Engineer: The target is a DUF2284 domain-containing protein from Eubacteriales.

Target sequence: MKNKIDRIITELYALGANKVSVIDAMDVVTNVSFRDMCKSNACGMYGKCWTCPPDCGDINQLIKSLGKYSKVLVFQTVGKLEDSYDFEGMTEHKKQFLQLVLKVKKMFISDNTEALVLGAGGCGICERCSKRDNELCRFPDLAIYSLEAYGIDVYALSKSADMKYINGQNTVTYFSAVFFN

Starting minibinder: KKEKRKKKYKKKAKEALKKITVLSDEDIKKLIKIVDSDNEEAVIALFQAIFFGQPSALLYLLKQ

The two are predicted to dock like this:
Amino acid sequence: MKNKIDRIITELYALGANKVSVIDAMDVVTNVSFRDMCKSNACGMYGKCWTCPPDCGDINQLIKSLGKYSKVLVFQTVGKLEDSYDFEGMTEHKKQFLQLVLKVKKMFISDNTEALVLGAGGCGICERCSKRDNELCRFPDLAIYSLEAYGIDVYALSKSADMKYINGQNTVTYFSAVFFN
Amino acid sequence: KKEKRKKKYKKKAKEALKKITVLSDEDIKKLIKIVDSDNEEAVIALFQAIFFGQPSALLYLLKQ
């Protein structure tokens, strides 16, 4: 296990992760109120992605499911923006980040290591999620849930991992966590 | 053109914040002040929460 994790950490840095850390799963802070915040549908994804509410499931059950894991691999990416209104930059960095999360998920699958791999926002695998057409997920074994869908407080996670939540002026930071044993 | 886009996103952010009923009126007022501030880091974090589905940033901003 340790050699597998060390290899994944090395690859994460090679693929552009800013910081990578392993922490105890007991240090993860959760908050059920994130589900109510998602109901506001501010980002537009509520009910439109299999890995977003309501289809992602009950937040209390998702939080409870974290308890079967003892360790968490936390990593972040940092993207440079032109200014505070560079939404195109924020979107592009999120796409790149979610592709990195997908690569990490495939590494755990290839190593036959049970893991829960979480990202930021929506799933990001399909250009248009099949939920929009009420069809089954095209890639159920690869689908990526967000940290907040599992009730994880990402600011608290950054502190537990000894990472900066914000990494400078005109930057955007995205966090991922991989729960494993 | 930049000022028109900036005004558009500020308006959209304020409208979205008012819909988050789990937050108190006081917390919503605090976040609205951040939308109008010159603190670029706080504005980016707020937009991540609102438009990019990362609500943890709202709790971060309220603790600042």

Analyst: All structures and outcomes here are computed predictions, untested by experiment.

Engineer: Take Glu40Gln/Ile50Phe/Tyr60His in the binder's third and fourth helices. On the target, Glu40 grazes Ser84, Gln169 and Asn170, Ile50 shares a backbone hydrogen bond with Cys43, and Tyr60 lies against Tyr155, Tyr165 and Ile166.

Analyst: It is far inferior to the start by the score. Gln40 hydrogen-bonds to target Asn170 and Phe50 reaches Ala42, but His60 loses Ile166. A smaller, more polar ring may cover that hydrophobic patch poorly.

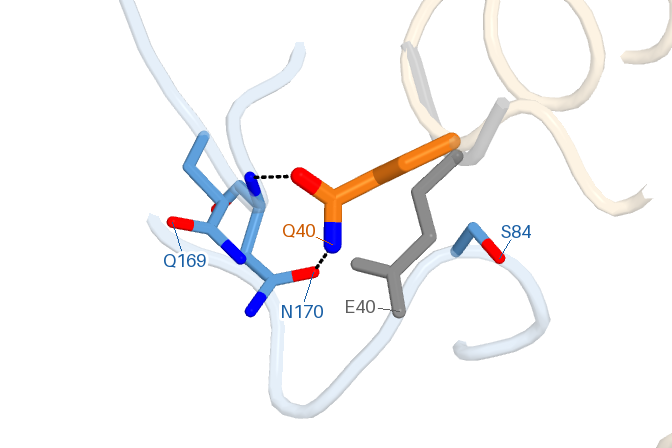
Glu40Gln beside Ser84, Gln169 and Asn170, with the old side chain gray, the new one orange and target residues blue. Only one of the repeated predictions is pictured each time, with dashes for its possible hydrogen bonds; only those that persist from model to model count as bonds in the text.

Engineer: What about Glu41Gln/Ile44Met/Phe51Pro? Glu41 hydrogen-bonds to target Gln169's backbone, Ile44 nestles among Leu81, Ser84, Met90 and Asn170, and Phe51 meets Phe87.

Analyst: Expect a sharp drop in affinity. Gln41 loses that bond, and Met44 trades target Leu81 for Thr171. Pro51 still touches Phe87, but proline may distort helix 3.

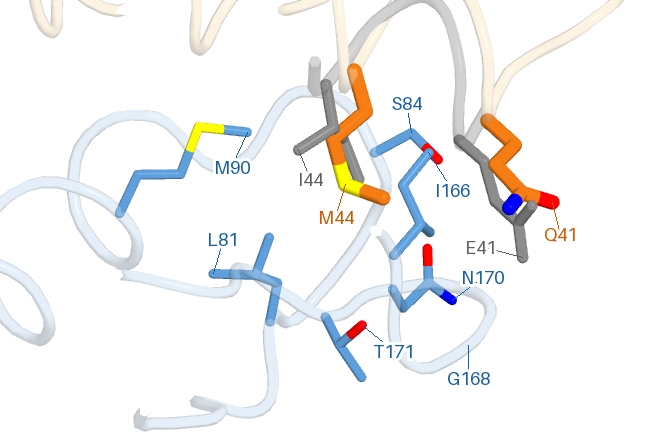
Ile44Met and Glu41Gln near target Leu81, Met90 and Ile166.

Engineer: And Ile44His/Phe47Tyr/Gln64Ile? Ile44 occupies the target's Leu81 and Met90 pocket, Phe47 rests on Tyr85 and Phe87, and terminal Gln64 brushes Tyr155.

Analyst: By the score, it is much inferior. His44 hydrogen-bonds to the target backbone at Ser84 and Thr171 but loses Leu81, suggesting this pocket prefers nonpolar packing. Tyr47 keeps its partners, and Ile64 has no lasting contact.

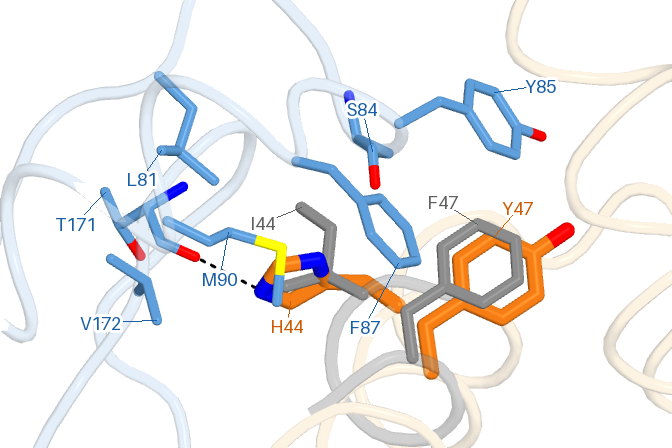
Ile44His and Phe47Tyr near target Ser84, Tyr85, Phe87 and Thr171.

Engineer: Consider Phe47Tyr/Ile50Lys/Leu58Glu. Phe47 touches target Tyr85 and Phe87, Ile50 bonds to Cys43's backbone, and Leu58 skims Met37.

Analyst: Affinity is expected to fall steeply. Tyr47 shifts from target Tyr85 toward Met90, Lys50 reaches Ala42 but loses the Cys43 bond, and Glu58 stays marginal. Replacing hydrophobic residues with charges could also unsettle the binder's fold.

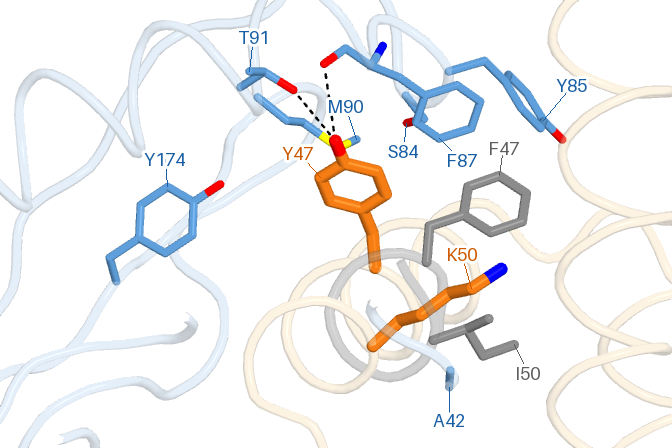
Phe47Tyr and Ile50Lys near target Ala42, Phe87 and Met90.

Engineer: How does Lys6Met/Thr21Ser/Ile44Val fare? Lys6, in helix 1, leans on target Tyr85, loop residue Thr21 has no steady partner, and Ile44 sits in the Leu81 pocket.

Analyst: It is superior by the score and becomes the incumbent. Met6 keeps target Tyr85, Ser21 stays free, and Val44 holds Leu81, Ser84 and Met90 while releasing Asn170. Valine may fit more comfortably and methionine may suit the aromatic ring, though their effects aren't separated.

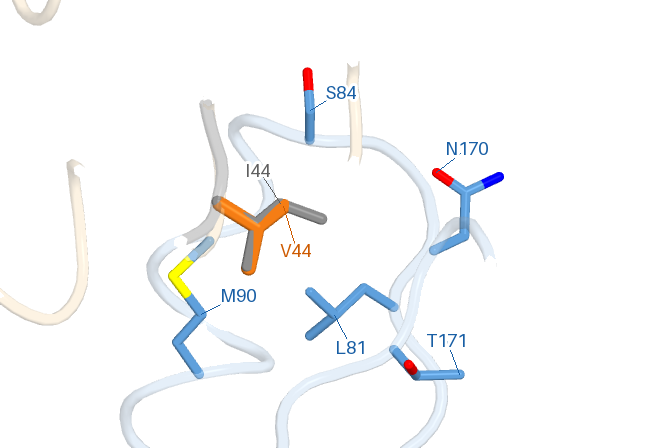
Ile44Val among target Leu81, Ser84 and Met90.

Engineer: From there, what of Tyr9Arg/Ala45Arg/Ile50Arg? Tyr9 contacts target Phe87, Ala45 hardly reaches Ile166, and Ile50 bonds to Cys43.

Analyst: This is expected to reduce affinity greatly. Arg9 leaves target Phe87 for Tyr85, Arg45 reaches Tyr165 and Ile166, and Arg50 swaps Cys43 for Ala42. The arginines form no salt bridges with the target, so their charges may go uncompensated.

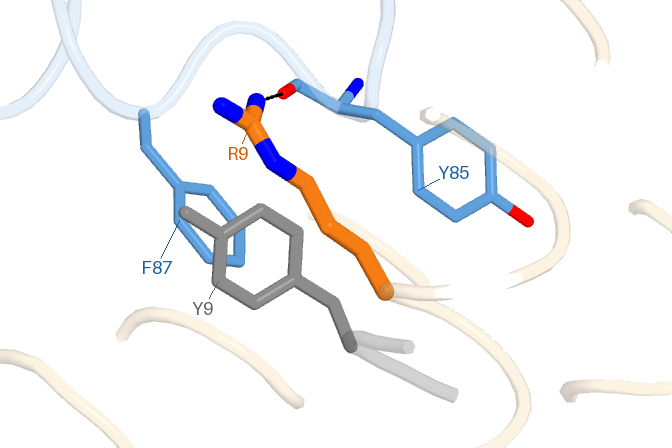
Tyr9Arg beside target Tyr85 and Phe87.

Engineer: Take Val22Asn/Phe52Met/Ser56Leu. Val22 touches target Asp36 and Met37, and Phe52 covers Phe87, Met90 and Thr91. Ser56, on helix 4, hydrogen-bonds to Glu148 and Val154's backbone.

Analyst: It is inferior by the score. Asn22 and Met52 retain those neighbors, but Leu56 moves toward target Asn31 and Gly151 and loses serine's hydrogen bonds. The missing hydroxyl is a plausible cause.

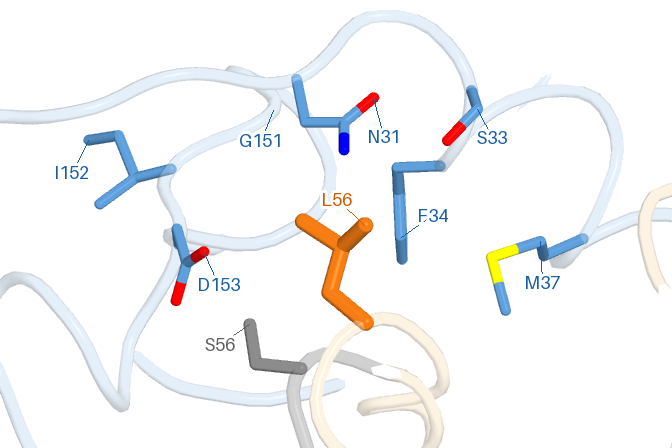
Ser56Leu near target Asn31, Phe34 and Gly151.

Engineer: And Glu40Asp/Ser56Thr/Lys63Tyr? Glu40 now hydrogen-bonds to target Gln169, Ser56 bonds to Glu148 and Val154, and Lys63 touches Tyr155, near the like-charged Lys159.

Analyst: It is level by the score, so the incumbent stays. Asp40 and Thr56 preserve those bonds, consistent with a useful hydroxyl at 56. Tyr63 removes the possible repulsion but makes no stable contact.

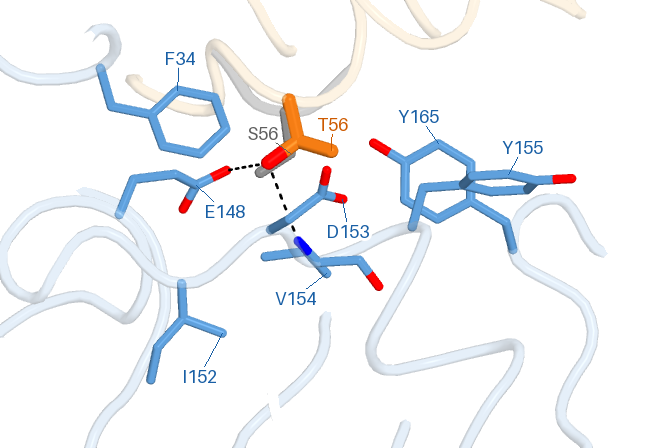
Ser56Thr near target Phe34, Glu148 and Val154.

Engineer: What about Ala45Val/Ile50Val/Leu59Lys? Ala45 grazes target Ile166, Ile50 bonds to Cys43, and Leu59 rests on Phe34.

Analyst: These mutations are expected to enhance affinity, and they carry forward in the new incumbent. Val45 packs against target Tyr165 and Ile166, Val50 keeps the backbone bond, and Lys59 retains Phe34 while forming a salt bridge with Asp153. Fuller packing and charge pairing may both contribute.

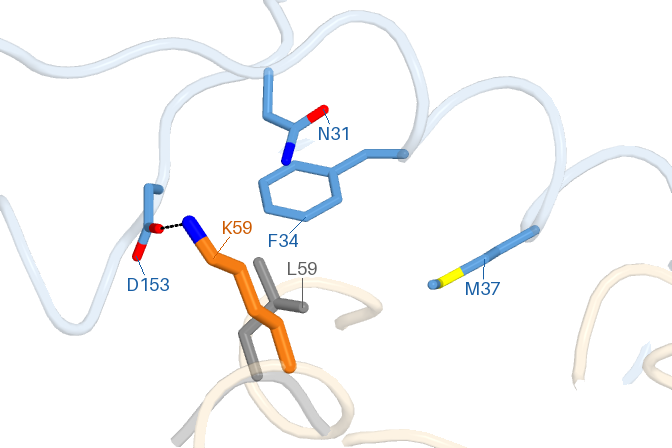
Leu59Lys beside target Phe34 and Asp153.

Engineer: Consider Val43Phe/Gln54Glu/Tyr60Phe. Val43 touches target Tyr85, loop residue Gln54 meets Glu148, and Tyr60 spans Tyr155, Tyr165 and Ile166.

Analyst: The score rates it inferior. Both phenylalanines keep those contacts, while Glu54 leaves target Glu148 for Tyr174, perhaps through repulsion between the acids.

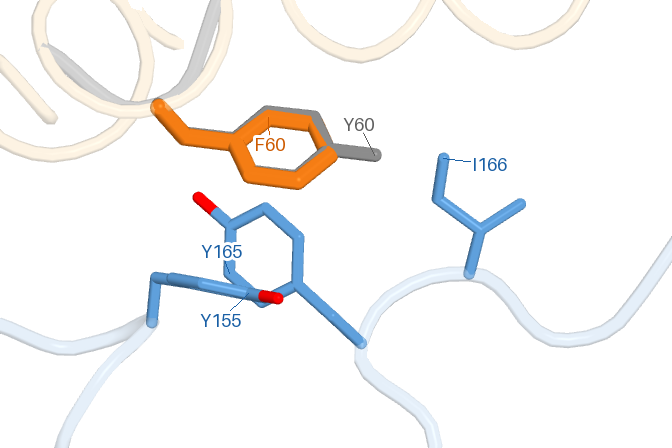
Tyr60Phe against target Tyr155, Tyr165 and Ile166.

Engineer: And Ala16Lys/Leu17Ile/Tyr60Phe? In helix 1, Ala16 brushes target Ala42 and Leu17 has no regular partner. Tyr60 covers the Tyr155 patch.

Analyst: Expected affinity is about unchanged, and the incumbent holds. Lys16 hydrogen-bonds to target Ala42's backbone, Ile17 stays clear, and Phe60 keeps the whole patch. The hydroxyl at 60 seems dispensable here, which points to the other mutations in the previous variant.

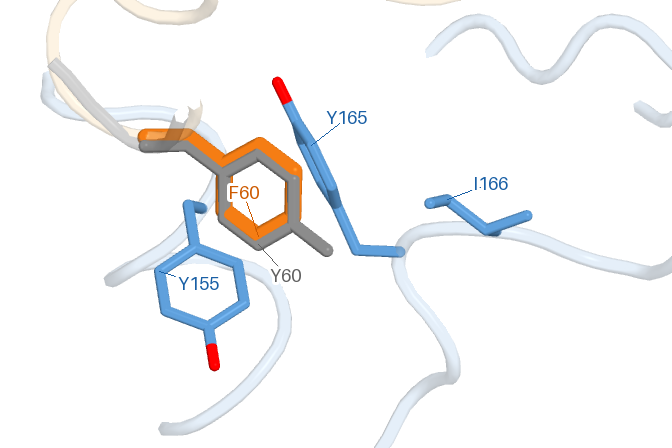
Tyr60Phe with target Tyr155, Tyr165 and Ile166.

Engineer: How about Met6Phe/Val44Ile/Tyr60Arg? Met6 lies on target Tyr85, Val44 touches Leu81, Ser84, Met90 and Val172, and Tyr60 reaches across to Ile166.

Analyst: It comes out far inferior by the score. Phe6 keeps target Tyr85, but Ile44 loses Val172 and Arg60 loses Ile166, as histidine did. That fits a preference for valine at 44 and a six-membered ring at 60.

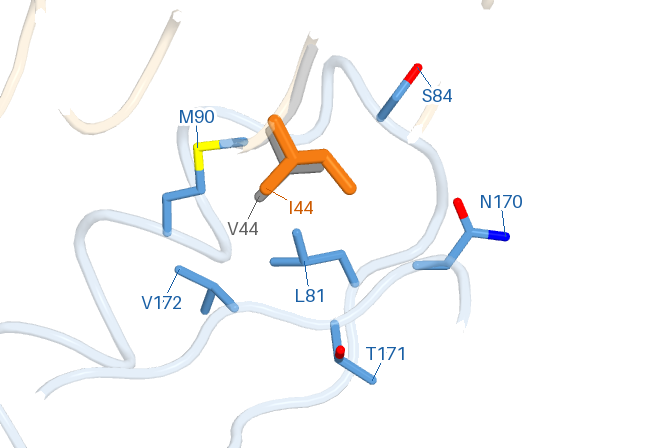
Val44Ile near target Leu81, Met90 and Val172.

Engineer: Take Lys19Arg/Val45Phe/Tyr60Phe. Lys19 skims target Ser40, while Val45 and Tyr60 share Tyr165 and Ile166.

Analyst: A large loss of affinity is expected. Arg19 hydrogen-bonds to target Ser40's backbone. Phe45 spreads over Tyr155, Tyr165 and Ile166, leaving Phe60 only Tyr155, so the rings probably compete for space.

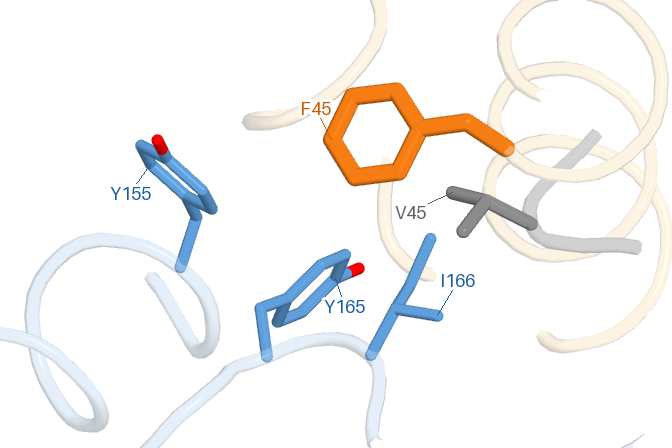
Val45Phe against target Tyr155, Tyr165 and Ile166.

Engineer: What of Met6Lys/Gln48Leu/Tyr60Phe? Met6 touches target Tyr85, Gln48 meets Val172 and hydrogen-bonds to Thr173's backbone, and Tyr60 sits on the Tyr155 patch.

Analyst: This variant is expected to reduce affinity. Lys6 and Phe60 keep their partners, while Leu48 trades the bond for packing with target Met90 and Tyr174. Binder Lys2 also loses target Asp83 and Tyr85, so the cost may lie in helix 1.

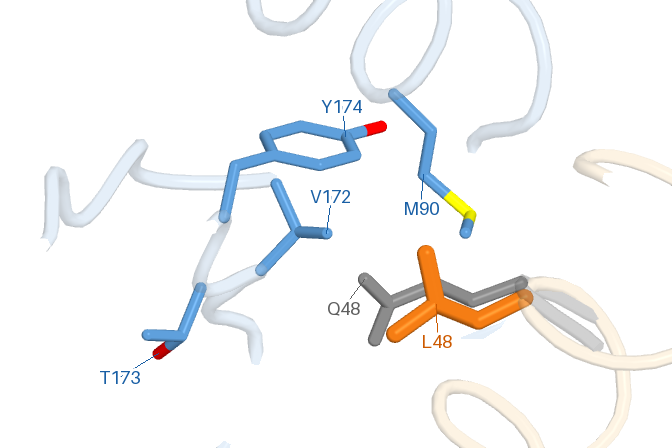
Gln48Leu near target Met90, Val172, Thr173 and Tyr174.

Engineer: And Lys2Gly/Phe47Tyr/Phe52Tyr? Lys2 touches target Asp83 and Tyr85, Phe47 now contacts Tyr85 and Met90, and Phe52 meets Phe87, Met90, Thr91 and Lys94.

Analyst: The score puts it far below the incumbent. Gly2 loses contact, Tyr47 swaps target Tyr85 for Phe87, and Tyr52 leaves Phe87 and hydrogen-bonds to Thr91. Binder Arg5 loses salt bridges to target Glu82 and Asp83. Glycine may loosen helix 1, and each Tyr47 variant has fared badly.

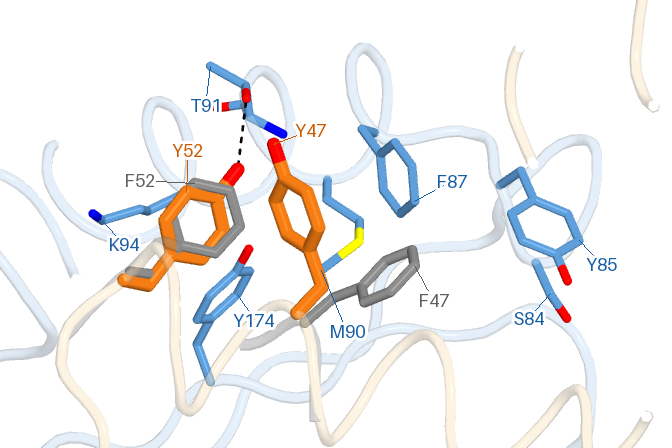
Phe52Tyr and Phe47Tyr near target Phe87, Met90 and Thr91.

Engineer: Consider the reversions Met6Lys/Ser21Thr/Val45Ala. Met6 rests on target Tyr85, Ser21 grazes Ser40, and Val45 contacts Tyr165 and Ile166.

Analyst: Together they are expected to reduce affinity sharply. Thr21 changes little, and Lys6 keeps target Tyr85, though binder Lys2 again disengages. Ala45 scarcely reaches target Ile166, probably leaving a gap that valine fills.

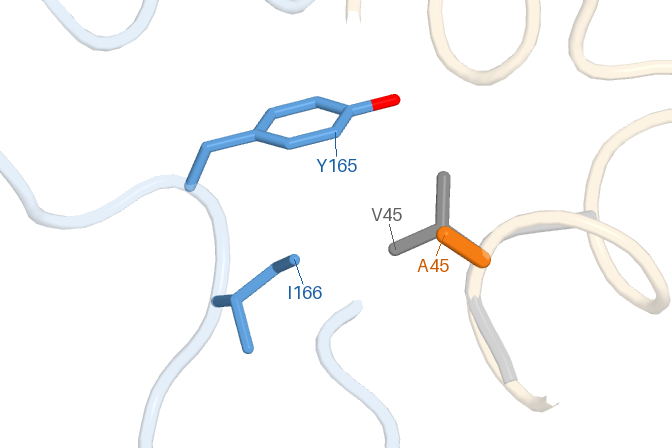
Val45Ala beside target Tyr165 and Ile166.

Engineer: What about Met6Arg/Phe47Glu/Phe52Val? Met6 and Phe47 touch target Tyr85, and Phe52 covers the stretch from Phe87 to Lys94.

Analyst: By the score, it is markedly inferior. Arg6 stays on target Tyr85, but Glu47 keeps only Met90 and Val52 makes just glancing contacts. Removing both rings likely empties the hydrophobic center of the interface.

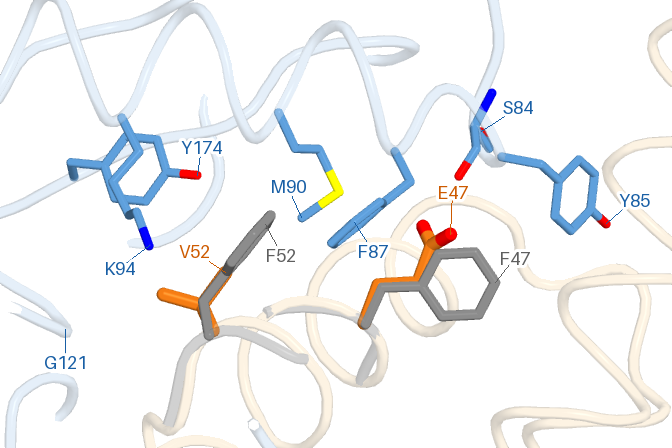
Phe52Val and Phe47Glu near target Tyr85, Met90 and Lys94.

Engineer: And Glu41Ile/Gln48Val/Phe52Tyr? Glu41 and Gln48 hydrogen-bond to the target backbone at Gln169 and Thr173 respectively, and Phe52 lies against Phe87, Met90, Thr91 and Lys94.

Analyst: The score is about even, leaving the incumbent in place. Ile41 and Val48 give up those bonds, while Tyr52 loses target Met90 but hydrogen-bonds to Thr91. Either the lost bonds matter little or the changes offset each other.

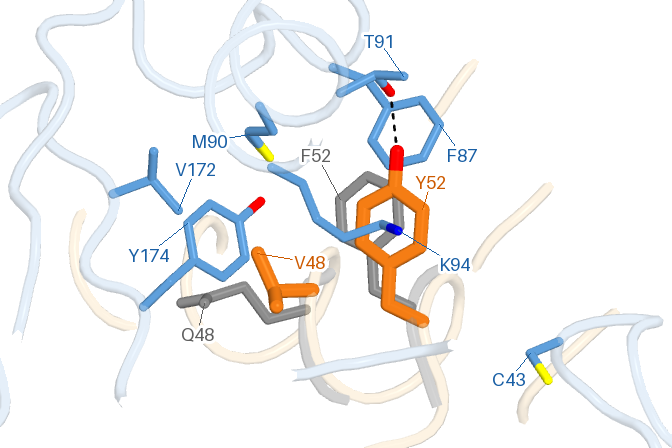
Phe52Tyr and Gln48Val near target Phe87, Thr91 and Val172.

Engineer: Which design is best overall?

Analyst: The one carrying Lys6Met/Thr21Ser/Ile44Val/Ala45Val/Ile50Val/Leu59Lys. It is far superior to the start by the score, with a confidently predicted interface.

Its sequence: KKEKRMKKYKKKAKEALKKISVLSDEDIKKLIKIVDSDNEEAVVVLFQAVFFGQPSALKYLLKQ

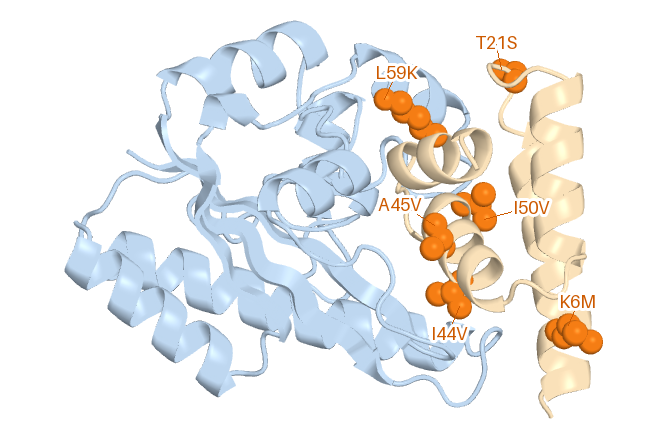
The final complex, with the target pale blue, the binder pale orange and side chains that differ from the start as orange spheres.

Engineer: What does this target want from a binder?

Analyst: Since mutations came in groups, individual preferences are inferences. On helix 3, the predictions favor valine at 44 by target Leu81 and Met90, at 45 against Tyr165 and Ile166, and at 50, whose backbone bonds to Cys43. They favor phenylalanine at 47 and large aromatics at 51 and 52, covering the target's surface from Tyr85 to Lys94.

On helix 4, they favor serine or threonine at 56 near target Val154, lysine at 59 opposite Asp153, and tyrosine or phenylalanine at 60. On helix 1, they favor Met6 on target Tyr85, with Lys2 and Arg5 facing the acidic loop around Asp83.

They disfavor tyrosine or glutamate at 47, proline at 51, bulky or charged residues at 45 and 50, alanine at 45, and histidine or arginine at 60. Extra hydrogen bonds don't appear to make up for lost hydrophobic fit.